# Reworking a nanobody against an EthD domain-containing protein

The starting design is a 123-residue nanobody (VHH) modelled against an EthD domain-containing protein from Helotiales. Every structure here is computed, and every effect reflects how favorably the predicted interface is rated, not a measurement.

Target sequence: MTGIATIFYPADATFNLAHYRDKHMPLVLSLWKDIGLSHYFITEMDPECGYCMQVILLWDNIDHFREALESPSAETLMADVPNFSDKGPVILFGTQVGSSK

Starting nanobody: QVQLVESGGGLAQAGGSLRLSCAASGRDISEFVAAWFRQPPGKEREFVAAGDGDGESTYYADSVKGRFTISRDNAKNTVYLQMNSLKPEDTAVYYCAALDVAALRRGNSPIYWGQGTQVTVSS

Co-folded model of the target and the binder:
Amino acid sequence: MTGIATIFYPADATFNLAHYRDKHMPLVLSLWKDIGLSHYFITEMDPECGYCMQVILLWDNIDHFREALESPSAETLMADVPNFSDKGPVILFGTQVGSSK
Amino acid sequence: QVQLVESGGGLAQAGGSLRLSCAASGRDISEFVAAWFRQPPGKEREFVAAGDGDGESTYYADSVKGRFTISRDNAKNTVYLQMNSLKPEDTAVYYCAALDVAALRRGNSPIYWGQGTQVTVSS
């Protein structure tokens, strides 16, 4: 069953989109594609929503995302966060239970 | 919930060396990815270096690669930045940061910041 992870960065973060889009997210995919990550979608948020950036991660199973967060690769990815954000992420995740298509 | 205090800044000559320290209290620094940032005069704060919780993976800004080394001593609850071959462009306030890796599983990974230490490199 498809797992969905949603990651947000706060609106007041000093955020480097170029690094996030061109370096960080490709690194995420390279580390996690073989353990269940299939796609990501980056959204620049309206700041009135309280967040400046969102990414949606599609997983073949949400348990694989949980395992990825506990692995050494999560520390590698967290070490890169300072390159694009002075604020940490908020992470929400679950299993997709419906869709229109 | 972790407090970070930087020290070891000061005046250095171009080509010289300094070692910065970041003492952590309240929690063990081994629980965190540790990072150094700097803010040059009149510029935005920029990334310098980061190391994971066990210190095996390290990351450096291109401008400092080969000159700066991040390290840690978990027994002293302290993170270091060894700065060699200093250049005038290394002049900045240097900040220590800690990223809470364990909090990722709880859906939030805050960044904790120190108050900074001034490094000045003269030619």

Numbering runs sequentially along each chain, without an antibody scheme.

The nanobody lies along a target helix running from Glu75 to Asn83. Its Val33, Leu99, Val101 and Leu104 surround target Met78, framework Phe37 and Phe47 meet Pro82, and CDR2 places Asp52 and Asp54 near Glu75. In the following target loop, Asp86 forms a salt bridge with framework Arg45. CDR3 residues Gly107 and Ser109 make backbone hydrogen bonds to target Ile91 and Pro89, respectively.

Each round alters the working design, meaning the best so far, and is compared with it.

## Round 1: V101R

Val101 in CDR3 rests against Glu75 and Met78 of the target helix. Replacing it with arginine is predicted to weaken binding, and the starting design stays. The variant cannot be placed reliably. Arginine might seem a natural partner for Glu75, but its long, charged side chain probably fits poorly beside Met78.

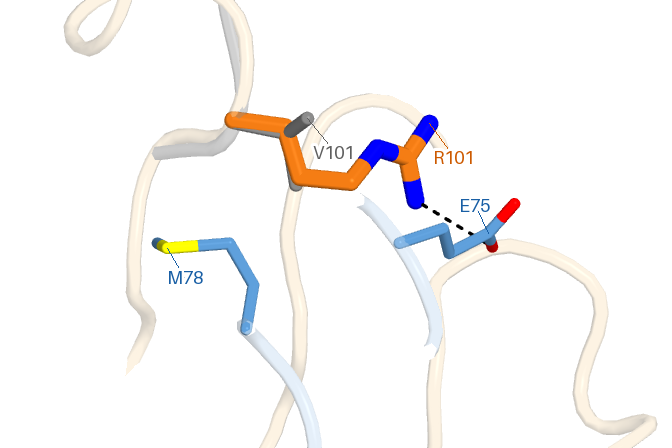
V101R beside target Glu75 and Met78, with the old side chain gray, the new one orange and target residues blue. The close-ups each come from a single predicted structure, whose polar contacts are dashed; the discussion ignores those that don't recur across predictions.

## Round 2: D54S and I111Y

Asp54 in CDR2 sits near the like-charged target Glu75, while Ile111 in CDR3 lies against target Asp86, Lys87 and Gly88. With serine and tyrosine in their places, computed binding goes up sharply, and both substitutions enter the working design.

Ser54 makes no lasting contact but removes a likely repulsion. Tyr111 keeps the loop contacts and hydrogen-bonds to the backbone of target Ser85, and nanobody Ser57 gains a hydrogen bond to Thr76. Either substitution, or both, could be responsible.

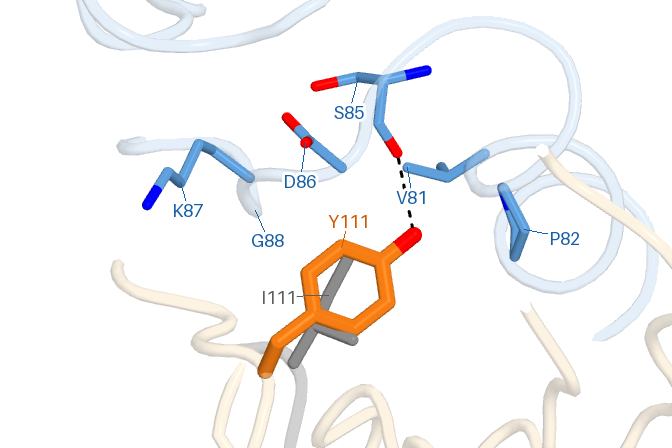
I111Y with the target's Ser85 to Gly88 loop.

## Round 3: Y111S

Tyr111, which covers target Ser85 to Gly88, becomes serine. The variant scores far below the working design and is dropped. No dependable binding position emerges. Serine keeps a hydroxyl but is probably too short and polar to cover the loop.

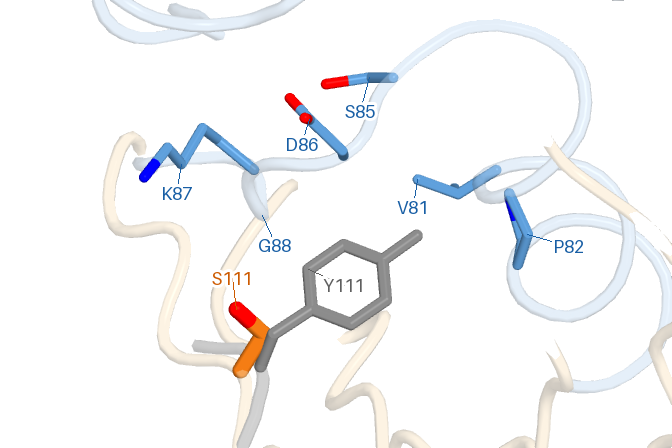
Y111S laid onto the earlier design's pose, near target Ser85 to Gly88.

## Round 4: S109D

Ser109 in CDR3 touches target Pro89 and pairs with its backbone. The aspartate variant is expected to be a weaker binder, so serine stays. Asp109 bonds to the backbone of target Gly88 instead, and the distant bond between Ser57 and target Thr76 disappears. Losing the original pairing may shift how the whole nanobody sits.

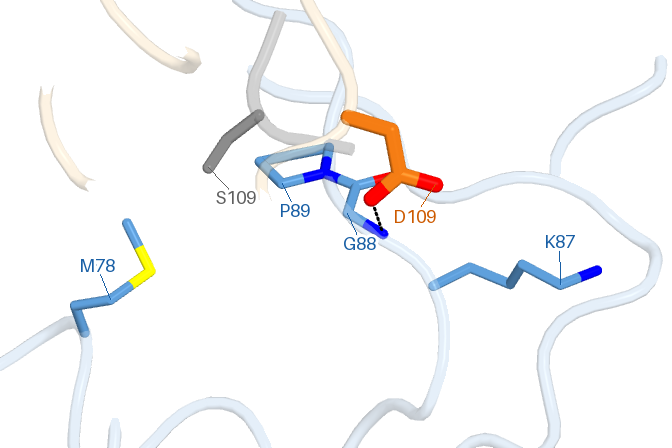
S109D near target Lys87, Gly88 and Pro89.

## Round 5: V33S and Y59N

Val33 in CDR1 contacts target Met78, Ala79 and Pro82. Tyr59 in CDR2 lies across Ala79 and Asp80 and hydrogen-bonds to the backbone of Thr76. Changing them to serine and asparagine greatly reduces predicted binding, and neither is kept.

Both new residues bond to the backbone of target Ala79, while Ser57 loses Thr76. The new bonds apparently cannot replace nonpolar contact along the helix.

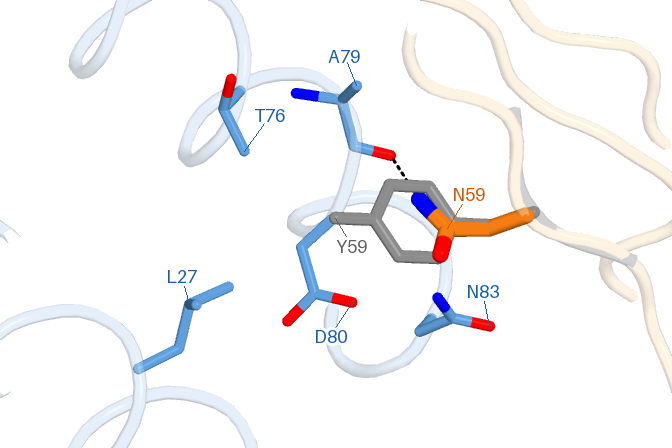
Y59N near target Thr76, Ala79 and Asp80.

## Round 6: G107L

Gly107 in CDR3 pairs its backbone with Ile91 on a target strand. With leucine here, computed binding goes down, and glycine remains. Leu107 preserves the bond and adds contact with target Ile91 and Phe93, but nanobody Leu104 loses touch with Ile91. The added side chain may disturb the shape of CDR3.

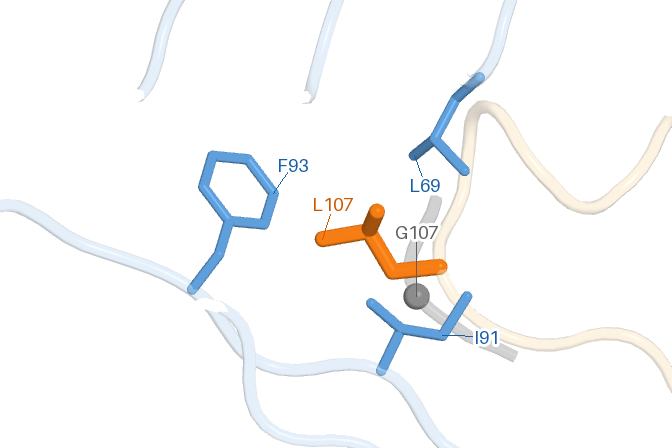
G107L with target Leu69, Ile91 and Phe93.

## Round 7: Y59F and L104P

Tyr59 loses the hydroxyl that bonds to target Thr76, and proline replaces CDR3 Leu104, which touches target Leu69, Met78 and Ile91. Predicted binding is essentially unchanged, and the working design stands.

Phe59 still lies against target Thr76, Ala79 and Asp80, whereas Pro104 has no consistent partner. Neither the hydroxyl nor the leucine appears essential, although opposing effects could be cancelling.

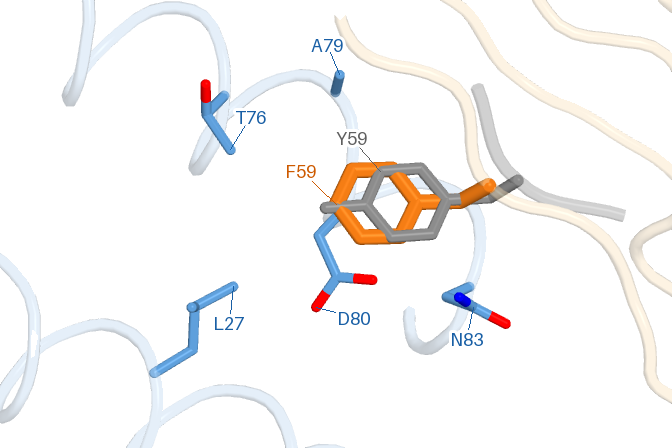
Y59F beside target Thr76, Ala79 and Asp80.

## Round 8: V33L, S57A and S109P

Leucine replaces Val33, which faces target Met78, Ala79 and Pro82. Alanine replaces CDR2 Ser57, bonded to target Thr76, and proline replaces Ser109, paired with target Pro89. Together they are predicted to weaken binding severely, and all are discarded.

The complex has no reliable arrangement. Leucine may crowd the helix, alanine lacks a hydroxyl and proline cannot donate a backbone hydrogen bond, but their effects cannot be separated.

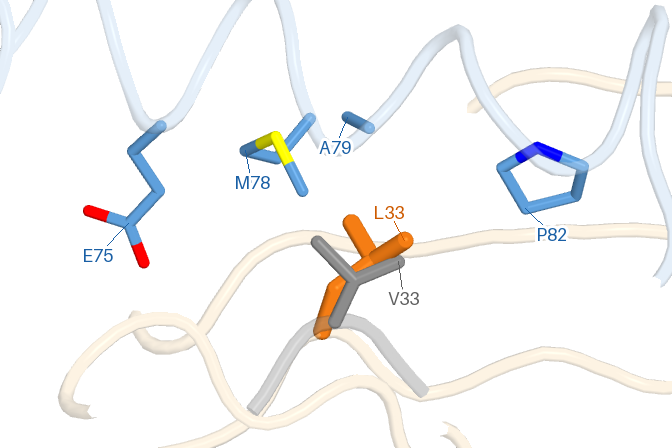
V33L facing target Met78, Ala79 and Pro82.

## Round 9: G107R and Y111F

Gly107, paired with target Ile91, becomes arginine, and Tyr111, bonded to target Ser85, becomes phenylalanine. This variant scores well below the working design, a large drop, and is set aside.

Arg107 only grazes Ile91, without the backbone bond. Phe111 loses the Ser85 bond but still covers the target loop and reaches Val81. Disrupted strand pairing is a plausible cause, though neither substitution is isolated.

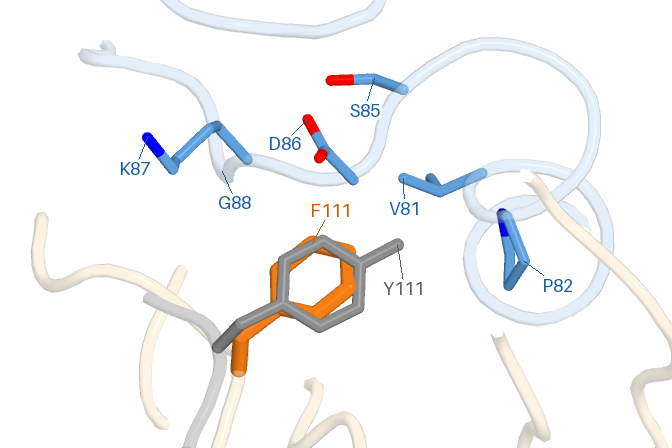
Y111F with target Val81 and Ser85 to Gly88.

## Round 10: G51R, L99F and G107L

Gly51 in CDR2 just brushes target Ala79, Leu99 in CDR3 meets target Met78 and Val81, and Gly107 pairs with target Ile91. With arginine, phenylalanine and leucine, respectively, the nanobody is expected to be a much weaker binder. None is retained.

Arg51 finds no stable partner, Phe99 extends to target Gly88 and Pro89, and Leu107 again reaches Phe93. Meanwhile, nanobody Val33 loses Met78, and Arg45 nears the like-charged target Lys87. The extra bulk may push the nanobody out of position.

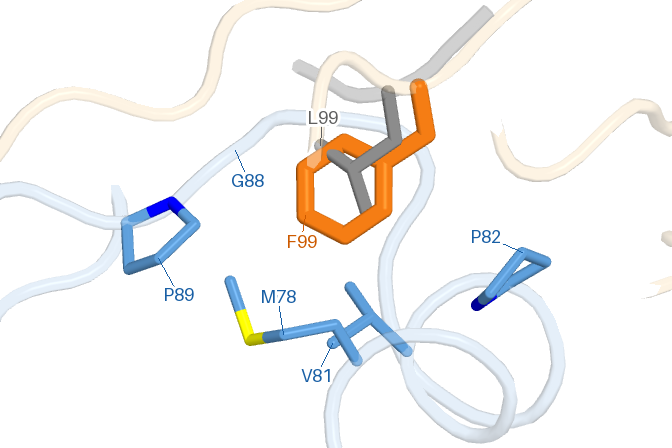
L99F among target Met78, Val81, Gly88 and Pro89.

## Round 11: G107A

Gly107, the backbone partner of target Ile91, gains a single methyl group. Predicted binding is reduced, so glycine stays. The backbone bond survives, but nanobody Leu104 loses target Leu69 and Ile91. Since alanine and leucine both fall short, this loop may need a backbone conformation that glycine adopts most easily.

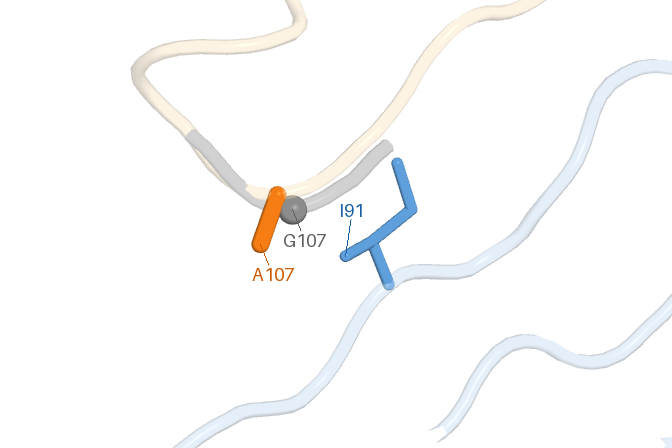
G107A next to target Ile91.

## Round 12: R105Y, S109F and Y111H

In CDR3, tyrosine replaces Arg105, which forms a salt bridge with target Glu70. Phenylalanine replaces Ser109 at target Pro89, and histidine replaces Tyr111 on the Ser85 to Gly88 loop. Computed binding falls steeply, and the working design is unaltered. With the variant's placement uncertain, no single cause can be identified.

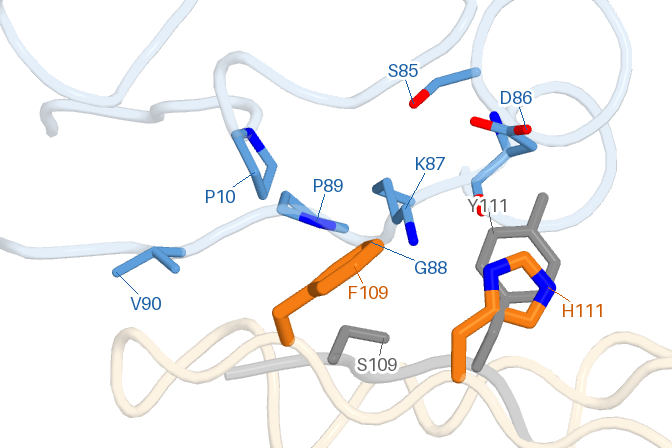
Y111H and S109F laid onto the earlier design's pose, near target Ser85 to Val90.

## Round 13: G107R and Y111D

Arginine again replaces Gly107 opposite target Ile91, while aspartate replaces Tyr111 against target Asp86, Lys87 and Gly88. The pair is predicted to weaken binding greatly and is not kept. No trustworthy complex results. Aspartate could be repelled by Asp86, adding to the likely cost of losing glycine.

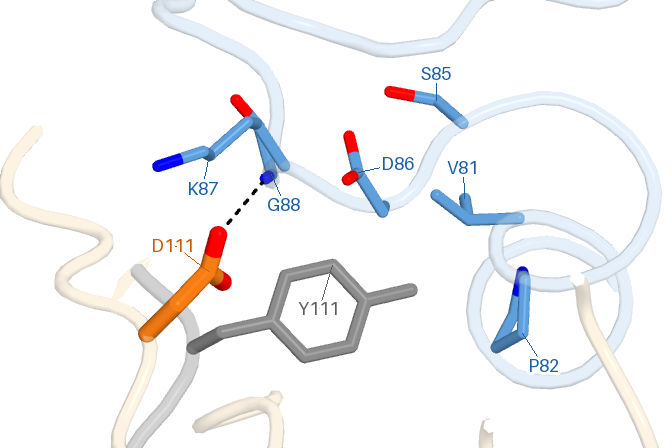
Y111D near target Asp86, Lys87 and Gly88.

## Round 14: Y111M

Tyr111, which bonds to target Ser85 and lies along Asp86 to Gly88, becomes methionine. The variant scores above the working design and takes its place.

Met111 keeps only the contact with target Asp86, so the Ser85 bond is evidently dispensable. The contacts do not explain the gain, though a flexible, nonpolar chain may settle more easily against the loop.

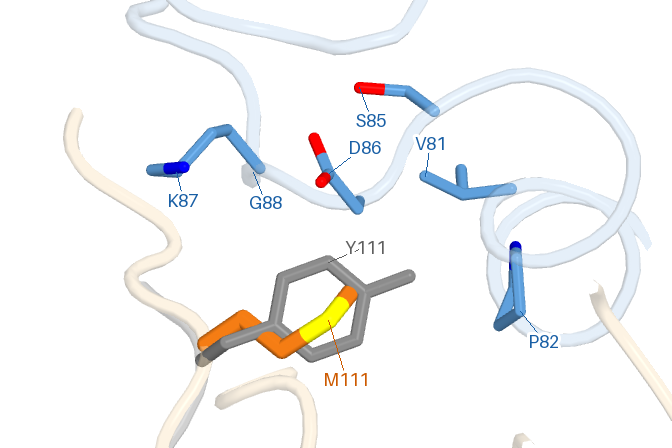
Y111M beside target Ser85 to Gly88.

## Round 15: D52S, A103S and N108R

Asp52 in CDR2, pressed against the like-charged target Glu75, becomes serine. In CDR3, Ala103, with no regular partner, also becomes serine, and Asn108, at the edge of target Pro89, becomes arginine. Predicted binding is improved, and all three carry forward.

Ser52 still touches Glu75, nanobody Ser54 now hydrogen-bonds to it, and Met111 gains target Lys87. Ser103 remains unengaged, and Arg108 only skims target Pro89 and Val90. Relief of charge repulsion is a plausible explanation, but D52S is not tested alone.

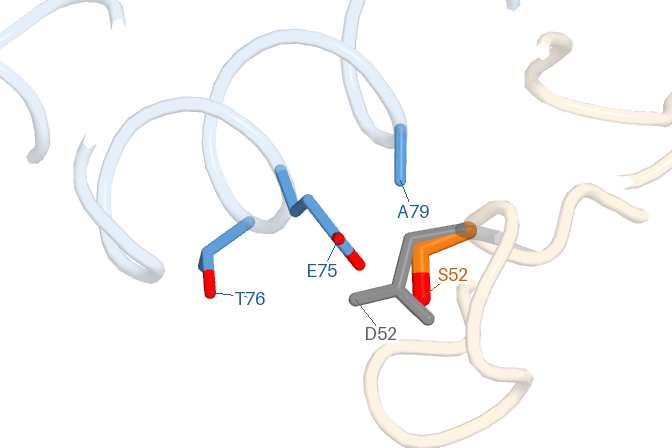
D52S with target Glu75, Thr76 and Ala79.

## Round 16: S52L and G107L

Ser52, touching target Glu75, and Gly107, paired with target Ile91, both become leucine. The result is expected to be a far weaker binder and is dropped.

Leu52 adds contact with target Ala79 and Leu107 keeps its backbone bond, but Ser54 loses its bond to Glu75. Nonpolar bulk beside that glutamate may compound the cost seen earlier for G107L.

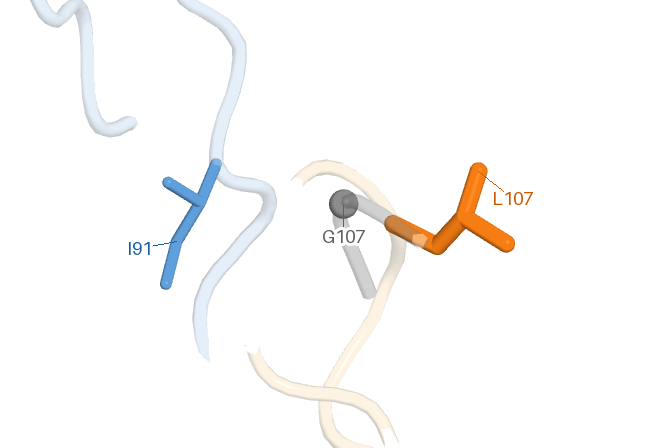
G107L against target Ile91.

## Round 17: A50V

Ala50 in CDR2 sits against target Pro82. With valine there, computed binding goes down substantially, so alanine remains.

Val50 touches Ala79 as well as Pro82, but nanobody Val33 loses Pro82 and Tyr59 loses its bond to target Thr76. The space seems too tight for two more methyl groups.

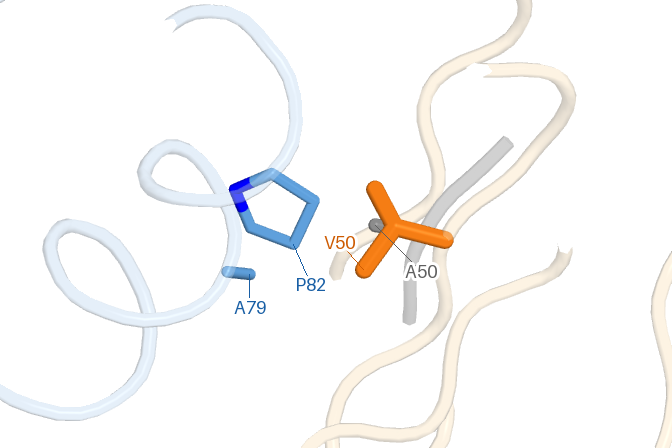
A50V between target Ala79 and Pro82.

## Round 18: S52R, R105Y and G107A

Arginine replaces Ser52 at target Glu75, tyrosine replaces Arg105 and its salt bridge to target Glu70, and alanine replaces Gly107 at target Ile91. Predicted binding is heavily reduced, and none is adopted.

Arg52 touches Glu75 without forming a salt bridge, and Ser54 loses its bond there. Tyr105 hydrogen-bonds to Glu70 and reaches target Leu69 and Phe93, while Ala107 keeps its backbone pairing. The lost polar interactions may add to the earlier cost of G107A.

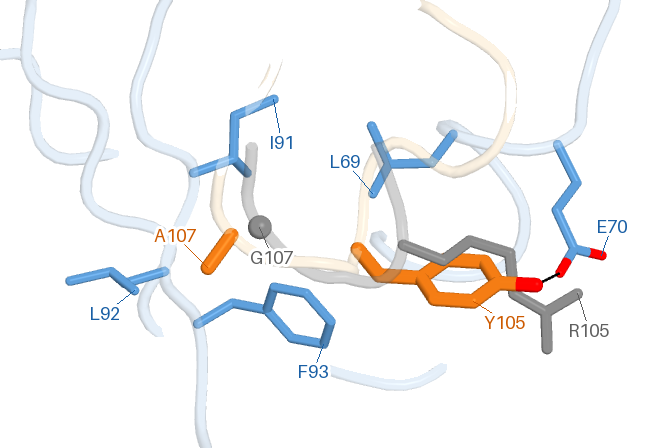
R105Y and G107A near target Leu69, Glu70, Ile91 and Phe93.

## The resulting design

The best design comes from round 15 and differs from the start by D52S, D54S, A103S, N108R and I111M. Its interface is confidently modelled, and it is expected to be a much stronger binder than the starting nanobody.

Final sequence: QVQLVESGGGLAQAGGSLRLSCAASGRDISEFVAAWFRQPPGKEREFVAAGSGSGESTYYADSVKGRFTISRDNAKNTVYLQMNSLKPEDTAVYYCAALDVASLRRGRSPMYWGQGTQVTVSS

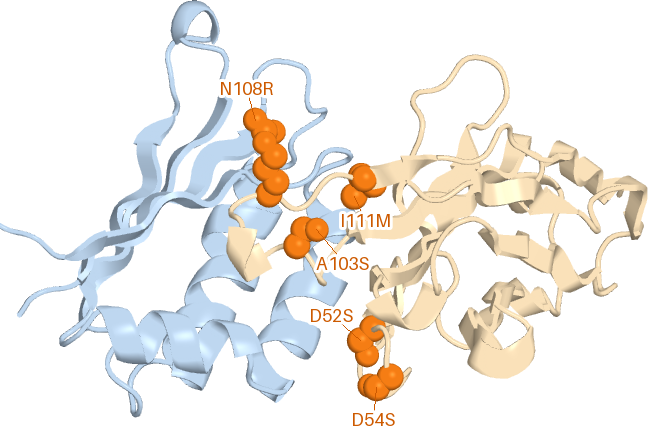
The whole final complex, with the target pale blue, the nanobody pale orange and side chains that differ from the start as orange spheres.

## What this target wants from a binder

The predictions favor a snug, nonpolar surface against target Met78, Ala79, Val81 and Pro82. Nanobody Val33, Ala35, Phe37, Phe47, Ala50, Leu99 and Val101 provide it, with an aromatic ring at position 59 alongside. Enlarging Ala50 or charging Val101 reduces predicted binding.

Near target Glu75, they favor small, neutral, polar residues such as Ser52 and Ser54, although these arrive alongside other substitutions. The best design also keeps Ser57 bonded to target Thr76, and salt bridges from Arg45 to Asp86 and from Arg105 to Glu70.

In CDR3, they favor Gly107 and Ser109 for backbone pairing with target Ile91 and Pro89, and a sizeable, uncharged side chain at position 111, with methionine the best tried.

They argue against acidic residues beside Glu75, serine at position 111 and any of the tested replacements for Gly107. Extra bulk also calls for caution, since a larger residue here often gains contacts of its own while its neighbors lose theirs.